# Nanobody substitutions against a PqqD family protein

The target was a PqqD family protein from a Xanthomonadales bacterium.

Target sequence: MYQINPKVLKTPVEDGKILLLEPKTGMYYELDETSCHIFQLLSQGETSESIVQKLVENYDVSNHQAEEDYQLFLQQLIEKNIVFEG

Starting nanobody, numbered sequentially along the chain: DVQLVESGGGLVQPGGSLRLSCAASESIAGLLSLAWYRQGPGEQRELVAVIYLSGMLGYADSVKGRFTISRDNAKNMVYLLMSNLRPEDTAVYYCNREGHGPWGQGTQVTVSS

Predicted structure:
């Protein structure tokens, strides 16, 4: 189960995008619309399996492609201290 | 190793704009990250902007809203579009994968009236 680092500040911006501030490093991260959707599902406590299924349902992608895209994004969020395994 | 060569620096007035280019010797399409760093006079090298394979972008607080990183996988290029430049942006700018050395020659940006 993955959780959002509660110290990361998020600011919604226009067009469904999110701007994240990681205060330990002072880095700002910009997420596109699809990444924002994944991030929101993570914040709601959704499992990886459920998130991948919702990507397949909402986008024209195969299950394999959705799994690859999700895992790549998740690993980058973990590396940047935005998400951790609880 | 992928060789990365920076270009596009120069002398510019405060408030001006520049676009830096980073040419790669090999395909960049599969690289997990590509980043711009800078080192001003007497300063340590600092991360300025990064673009990840996932499409996530990262920016240092000092440049957020003024600089834009992008890449063109077909041309094996990474770009840094700098706007509203300030004297404190004066530095040698370097392109590399995040967390990697060695460093290239860099490209000098000087912001002066």
């Amino acid at each position: 189960m993955y959780q959002i680092n509660p110290k990361v500040l998020k600011t919604p911006v226009e067009d469904g995008k999110i701007l994240l501030l990681e205060p330990k490093t002072g880095m700002y991260y910009e997420l596109d619309e699809t990444s924002c959707h994944i991030f929101q599902l993570l914040s709601q406590g959704e499992t990886s399996e459920s998130i991948v299924q919702k990507l397949v349902e909402n986008y024209d992608v195969s299950n394999h492609q959705a799994e690859e895209d999700y895992q790549l994004f998740l690993q980058q969020l973990i590396e940047k201290n935005i998400v951790f395994e609880g | 190793d992928v060789q990365l060569v920076e270009s596009g620096g120069g002398l510019v007035q405060p408030g001006g704009s520049l676009r830096l280019s980073c040419a790669a010797s090999e395909s960049i399409a599969g690289l997990l990250s590509l980043a711009w760093y800078r080192q001003g006079p007497g300063e340590q090298r600092e991360l300025v902007a990064v673009i990840y394979l996932s499409g996530m972008l990262g920016y240092a607080d000092s440049v957020k809203g003024r600089f834009t990183i992008s890449r063109d996988n077909a041309k094996n290029m990474v770009y840094l579009l700098m706007s509203n430049l300030r004297p404190e942006d004066t530095a040698v700018y370097y392109c590399n994968r995040e967390g990697h050395g060695p460093w290239g020659q860099g490209t000098q940006v000087t912001v002066s009236s």

All structures and binding outcomes described here were computed, and none was measured experimentally.

## CDR2 and the target strand

In round 1, the binder substitution Tyr59→Phe strengthened predicted binding. This CDR2 residue formed a backbone-to-backbone hydrogen bond with Tyr28, in a strand of the target, both before and after the change. Phenylalanine keeps the aromatic ring and lacks only the hydroxyl, and the contacts did not explain the gain. The variant became the template, the best design so far and the basis for further substitutions.

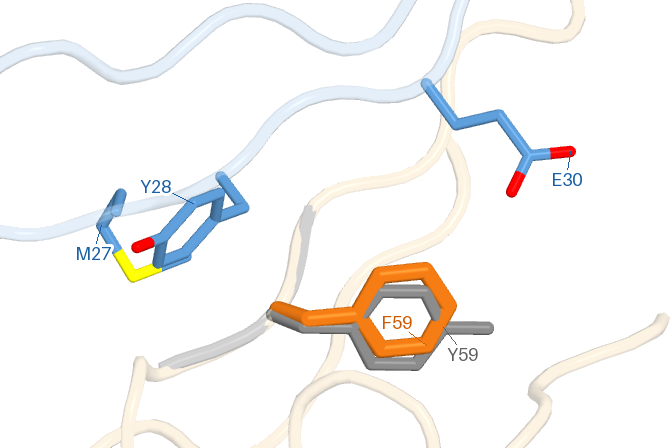
Tyr59→Phe near target Met27, Tyr28 and Glu30, with the old side chain gray, the new one orange and target residues blue. The close-ups each come from a single predicted structure, whose polar contacts are dashed; the text goes by what most predictions agree on, which may be fewer bonds.

The Gly55→Asp variant of round 2 was predicted to bind about as strongly as the template. Glycine and aspartate each only grazed target Glu30, so the added negative charge apparently met little to attract or repel it. The template was retained.

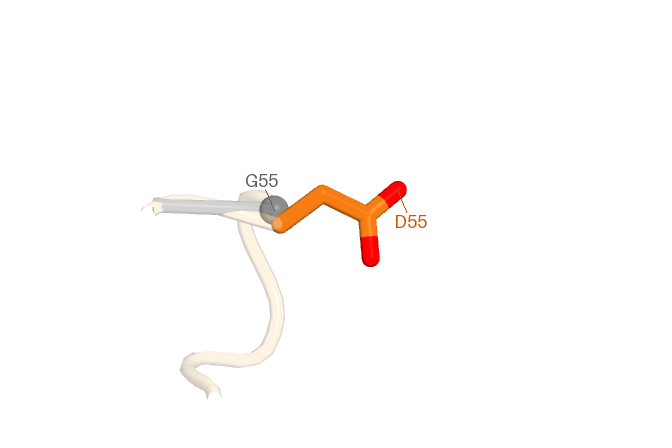
Gly55→Asp, with no target residue close enough to be drawn.

With Gly58→Val in round 3, the complex was predicted to form far less readily. Binder Gly58 had lain lightly against target Met27, Tyr28 and Tyr29, between two residues that hydrogen-bonded to the target backbone. The variant could not be placed reliably on the target and was discarded. A branched side chain was probably too bulky for such a close approach.

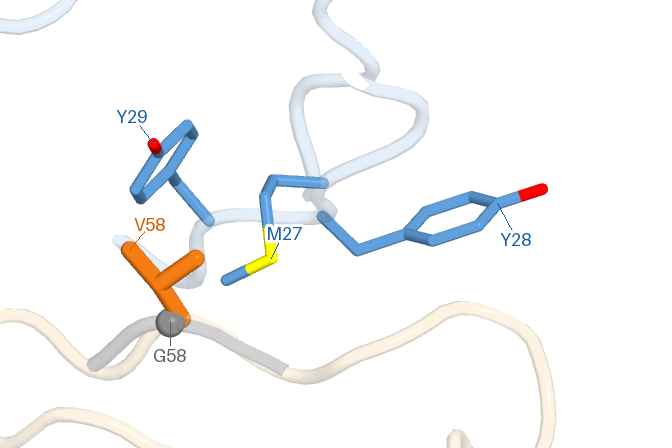
Gly58→Val laid onto the earlier design's pose, with target Met27, Tyr28 and Tyr29.

## CDR1, CDR2 and the target helices

In round 4, Leu53→Lys pushed predicted binding upward. Both side chains at this CDR2 position rested against Leu72 in a target helix. The long hydrocarbon stem of lysine can stand in for leucine in such a contact, but no new interaction accounted for the improvement. Lys53 joined Phe59 in the template.

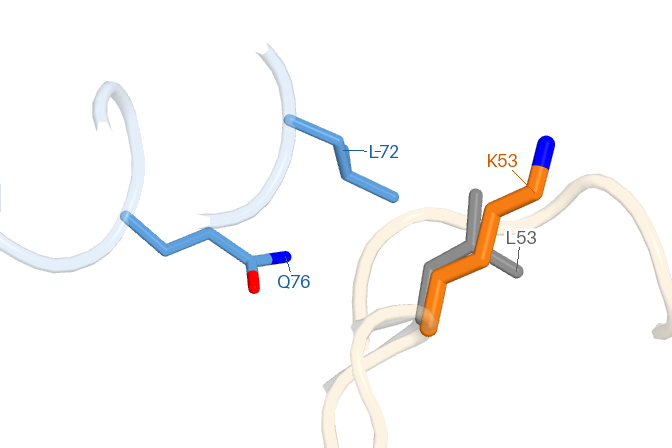
Leu53→Lys beside target Leu72 and Gln76.

Round 5, Leu32→Tyr/Lys53→Tyr/Ser54→Leu/Leu57→Ile, weakened predicted binding. Binder Ser54 had contacted target Leu72 and Phe73 and hydrogen-bonded to Gln76. Leu54 instead lay against Asp69 and Phe73, with a backbone hydrogen bond to Ser35. In CDR1, Tyr32 lost the backbone bond that Leu32 had made to Gln76, while Tyr53 gained one and gave up Leu72. Ile57 kept its backbone pairing with target Glu30 but not the side-chain packing.

New contacts from binder Met56 to target Phe73 and Leu77 did not offset these changes. No single substitution could be blamed, and none was kept.

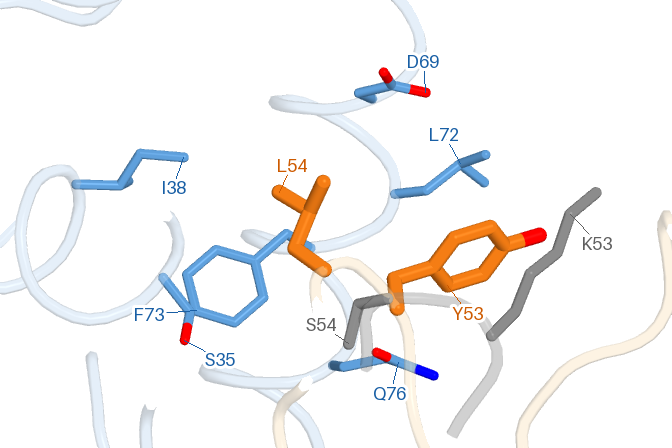
Ser54→Leu and Lys53→Tyr, with target Ser35, Ile38, Asp69, Leu72, Phe73 and Gln76.

The Ser54→Phe variant of round 6 was predicted to bind far less strongly. The ring reached target Ile38, Leu55, Tyr59, Asp69 and Phe73, and the residue exchanged its hydrogen bond to Gln76 for a backbone bond to Ser35. Binder Lys53 gained a salt bridge to target Asp69, binder Gly55 bonded to the backbone of target Asp32, and binder Leu32 met Leu72.

However, Leu32 lost its bond to Gln76, and binder Tyr52 lost both its packing and its hydrogen bond with target Lys80. In this setting, accommodating the ring seemed to draw the binder away from those anchors. The template stayed unchanged.

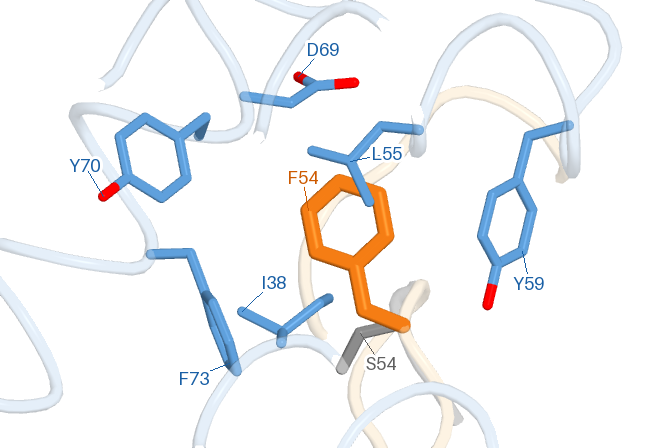
Ser54→Phe, with the old binder laid onto the new pose, among target Ile38, Leu55, Tyr59, Asp69, Tyr70 and Phe73.

With Leu32→Tyr alone in round 7, the complex was expected to form about as readily. The backbone bond to target Gln76 gave way to packing against Leu72 and Gln76 and a hydrogen bond to Glu79. Tyrosine offers both a flat surface and a hydroxyl, which may have just compensated for the loss. It was not adopted.

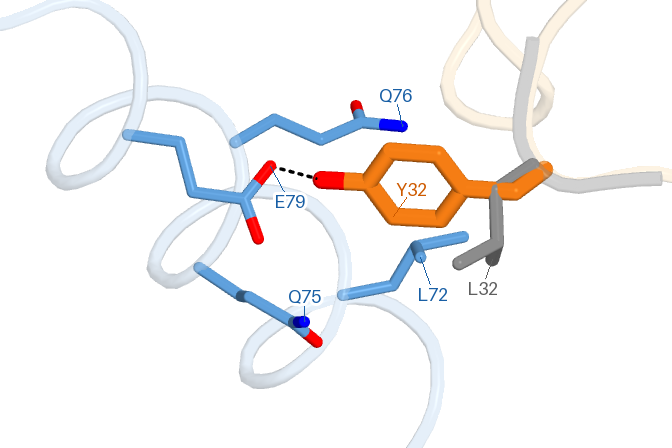
Leu32→Tyr beside target Leu72, Gln75, Gln76 and Glu79.

## The strand pairing and the flanking loops

In round 8, Leu57→Asn/Gly58→Val/Phe59→Leu/Glu98→Tyr drove predicted binding sharply downward, and no dependable binding mode emerged. The set altered the whole CDR2 stretch that paired with target Tyr28 and Glu30. It also removed the charge with which Glu98, in CDR3, had formed a salt bridge to target Lys80. Because Val58 alone had already unsettled the complex, the effects of the other substitutions could not be read. The set was dropped.

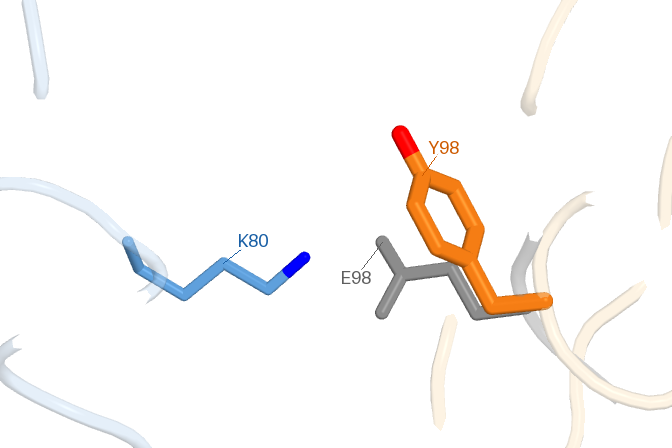
Glu98→Tyr laid onto the earlier design's pose, beside target Lys80.

Round 9, Ser54→Gln/Leu57→Glu/Gly58→Ser/Phe59→Leu, greatly weakened predicted binding and left the binder's position uncertain. Glu57 would have put a negative charge where leucine had rested on target Glu30. Ser58 added a polar group close to the target strand, and Gln54 lengthened a side chain already touching the helix. Any of these might have contributed, and the template was retained.

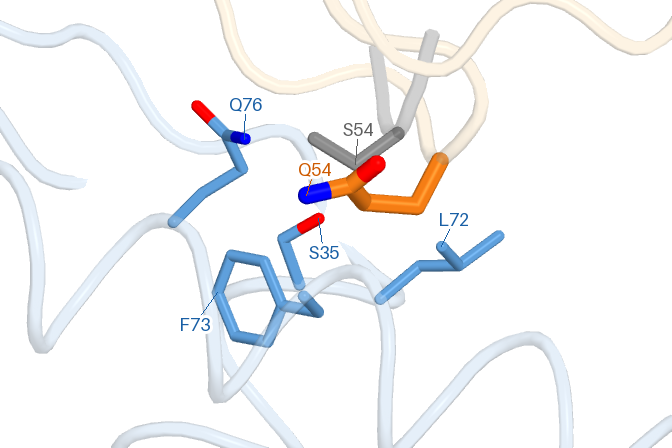
Ser54→Gln, with target Ser35, Leu72, Phe73 and Gln76.

The Ala29→Ser/Ser54→Thr/Phe59→Tyr/Gly99→Asn variant of round 10 was predicted to bind about as strongly. Binder positions 29 in CDR1 and 99 in CDR3 made no persistent target contact with either residue. Thr54, which retains a hydroxyl, preserved the hydrogen bond to target Gln76 and the packing on Leu72 and Phe73, adding packing on Gln76. Tyr59 kept the backbone bond to Tyr28, although binder Leu32 lost its bond to Gln76. These largely conservative changes were tolerated together but not carried forward.

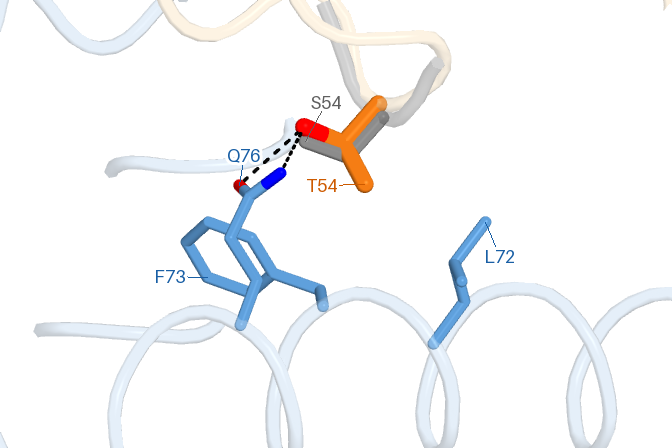
Ser54→Thr against target Leu72, Phe73 and Gln76.

With Leu31→Ile in round 11, the complex was expected to form about as readily. Neither isomer at this CDR1 position held a lasting contact with the target, which probably explained the indifference. Binder Leu31 was kept.

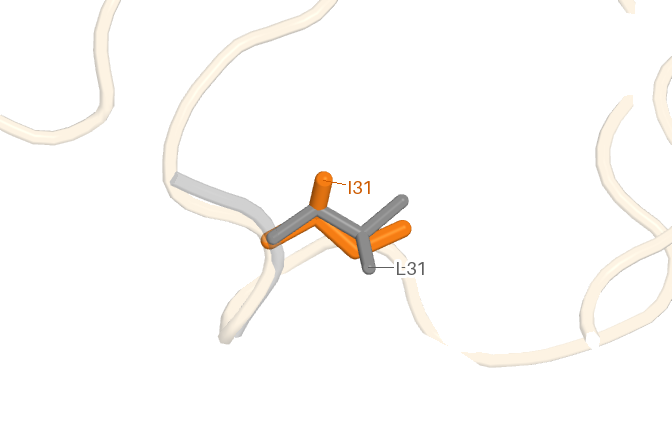
Leu31→Ile, with no target residue near enough to be drawn.

## CDR2 between helix and strand

In round 12, Tyr52→Glu/Lys53→Glu/Ser54→Val/Leu57→Lys pushed predicted binding downward. Glu52 formed a salt bridge with target Lys80 and still touched Gln76, but lost the packing that tyrosine had provided on Tyr29 and Lys80. Glu53 only brushed Leu72 and Gln76. Val54 kept Leu72 and a bond to Gln76, through the backbone, but lost Phe73, and Lys57 retained only the backbone pairing with Glu30.

Binder Gly55 gained a backbone bond to target Asp32, while binder Leu32 lost its own to Gln76. The new charge pairing apparently did not repay the lost packing, and the set was discarded.

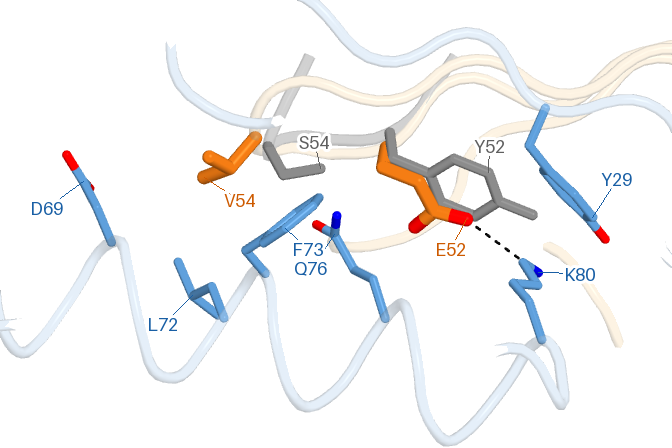
Ser54→Val and Tyr52→Glu, with target Tyr29, Asp69, Leu72, Phe73, Gln76 and Lys80.

Round 13, Leu57→Gly, greatly weakened predicted binding. The backbone bond to target Glu30 survived, but the packing against that residue disappeared, as did the bond from binder Leu32 to Gln76. Glycine is flexible and a poor strand former, so it may have loosened the paired segment as well as removing contact surface. Leucine was retained.

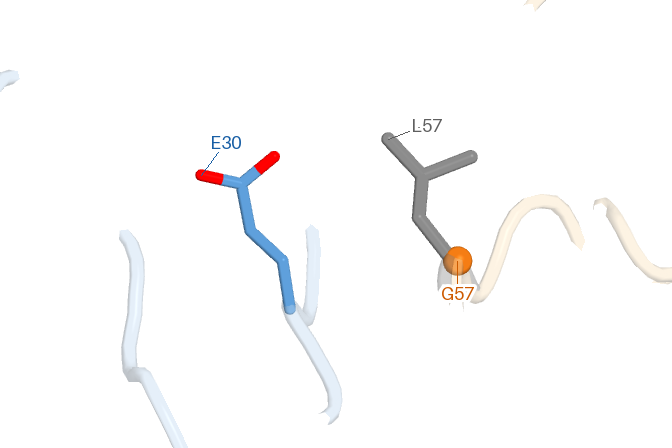
Leu57→Gly beside target Glu30.

The Leu57→Trp variant of round 14 was predicted to bind less strongly. Tryptophan kept the backbone pairing, added a hydrogen bond to target Glu30 and spread its packing to target Leu31 and Asp32. Binder Ser54 and Gly55 gained backbone bonds to Ser35 and Asp32, respectively, and Met56 reached Phe73. These added contacts did not explain the decline, though the large ring may have strained the loop. Leu57 again remained.

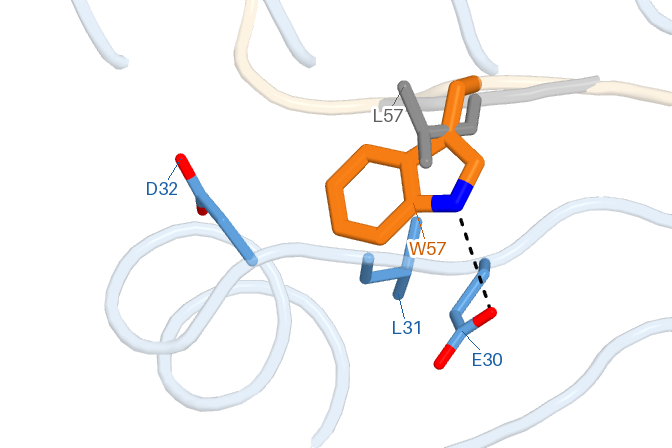
Leu57→Trp along target Glu30, Leu31 and Asp32.

## Loop contacts around target Leu72 and Gln76

With Leu32→Ile/Lys53→Glu/Ser54→Pro/Phe59→Tyr in round 15, the complex was predicted to form less readily. Pro54 touched only target Asp69, abandoning Leu72, Phe73 and Gln76. Ile32 traded its Gln76 bond for packing on Leu72, and Glu53 made the opposite exchange. Tyr59 stayed paired with Tyr28, and Gly55 gained backbone bonds to target Asp32 and Ser35, but Leu57 no longer packed on Glu30. Rigid proline may have reshaped the loop, although its effect was not isolated. The set was not kept.

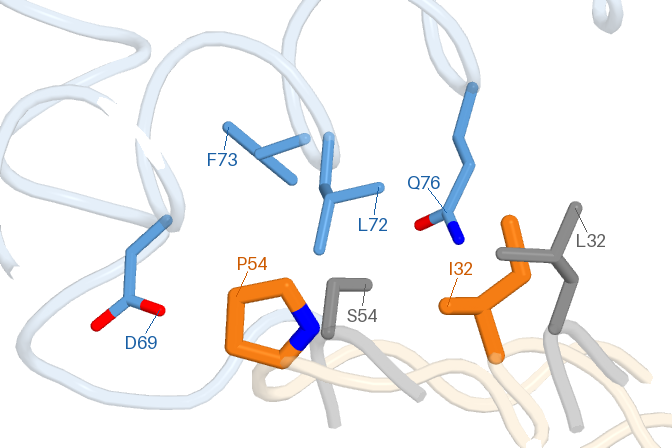
Ser54→Pro and Leu32→Ile, with target Asp69, Leu72, Phe73 and Gln76.

In round 16, Leu32→Val left predicted binding essentially where it was. The shorter residue lost the backbone bond to target Gln76 and made only glancing contact there. Together with round 7, this suggested that the bond was dispensable. The template was unchanged.

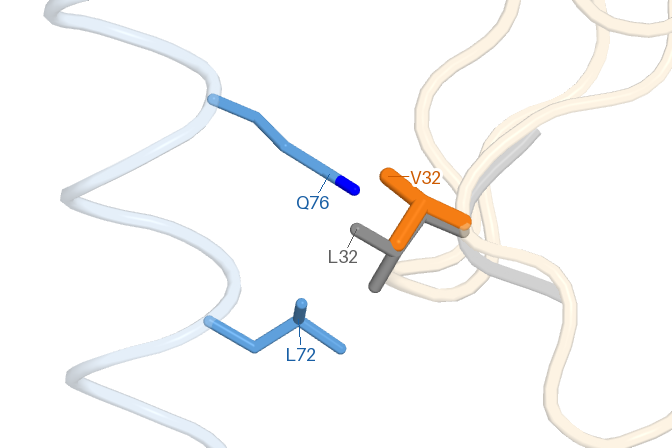
Leu32→Val near target Leu72 and Gln76.

Round 17, Lys53→Leu/Ser54→Phe/Gly55→Asp/Gly58→Ala, strengthened predicted binding. The restored Leu53 extended its packing from target Leu72 to Phe73 and Gln76, and its backbone bonded to Gln76, the partner that position 54 gave up. Phe54 lay against Thr34, Ser35, Ile38, Asp69 and Phe73, with a backbone bond to Ser35. Asp55 only skimmed Glu30 and Ser35, while the methyl of Ala58 rested on target Tyr29. Binder Met56 gained Phe73 and Leu77, and framework Leu47 lost its contact with target Met27.

Unlike in round 6, Phe54 was accommodated while binder Tyr52 still held Lys80. The accompanying substitutions probably allowed the ring a different fit, but none could be credited individually. The whole set entered the template.

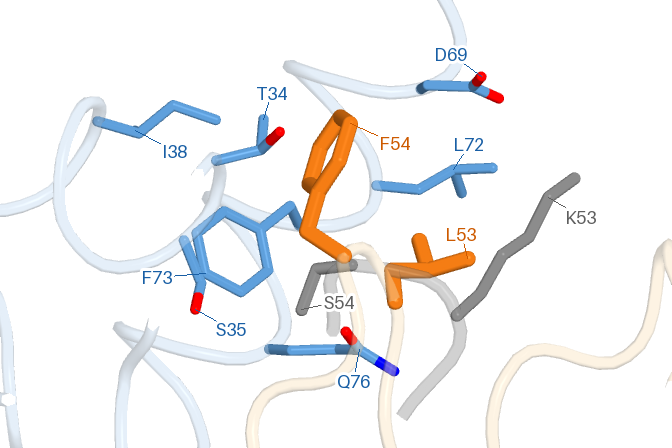
Ser54→Phe and Lys53→Leu, with the old binder laid onto the new pose, among target Thr34, Ser35, Ile38, Asp69, Leu72, Phe73 and Gln76.

The Leu32→Tyr variant of round 18 was predicted to bind about as strongly as this new template. Like leucine, tyrosine packed on target Leu72 and made a backbone bond to Gln76. Binder Leu53 gained contact with Asp69, while Leu57 lost its packing on Glu30. The larger side chain again offered no evident advantage and was not adopted.

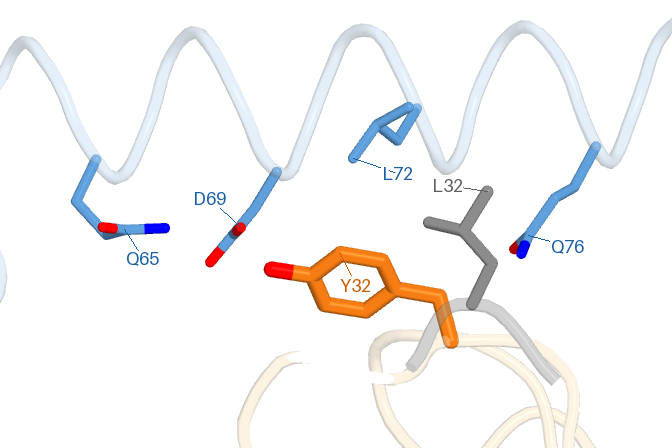
Leu32→Tyr, with target Gln65, Asp69, Leu72 and Gln76.

## The resulting interface

The best design was that of round 17, which differed from the starting nanobody by Ser54→Phe/Gly55→Asp/Gly58→Ala/Tyr59→Phe. Its interface was modelled with confidence, and its predicted binding was far stronger than at the start.

Final sequence: DVQLVESGGGLVQPGGSLRLSCAASESIAGLLSLAWYRQGPGEQRELVAVIYLFDMLAFADSVKGRFTISRDNAKNMVYLLMSNLRPEDTAVYYCNREGHGPWGQGTQVTVSS

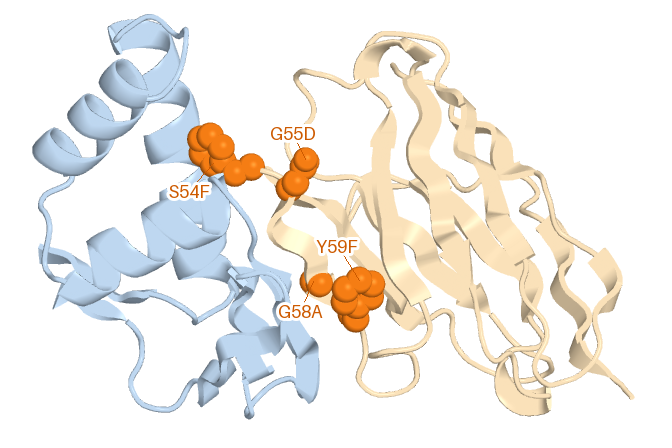
The final complex, with the target pale blue, the binder pale orange and the side chains that differ from the start as orange spheres.

The predictions favored an interface carried mainly by CDR2. Along the target strand, binder positions 57 and 59 supplied backbone bonds to Glu30 and Tyr28. Leucine outperformed both glycine and tryptophan at 57, phenylalanine was preferred to tyrosine at 59 in the direct comparison, and 58 accepted glycine or alanine. Framework Asp61 and Lys64, never varied, also held target Tyr28.

On the helical side, the favored design set hydrophobic Leu53, Phe54 and Met56 against a target surface formed by Ile38, Leu72, Phe73 and Leu77. Phe54 was favorable only alongside its accompanying substitutions; otherwise serine, or apparently threonine, suited that position. Aromatic Tyr52 and acidic Glu98 engaged target Lys80, while binder positions 31, 32 and 55 tolerated the single changes tried.

The predictions argued against valine at 58, either extreme of size at 57, and combinations that replaced CDR2 packing with charged residues or proline. They also disfavored added bulk that gained new contacts at the expense of the hold on target Lys80.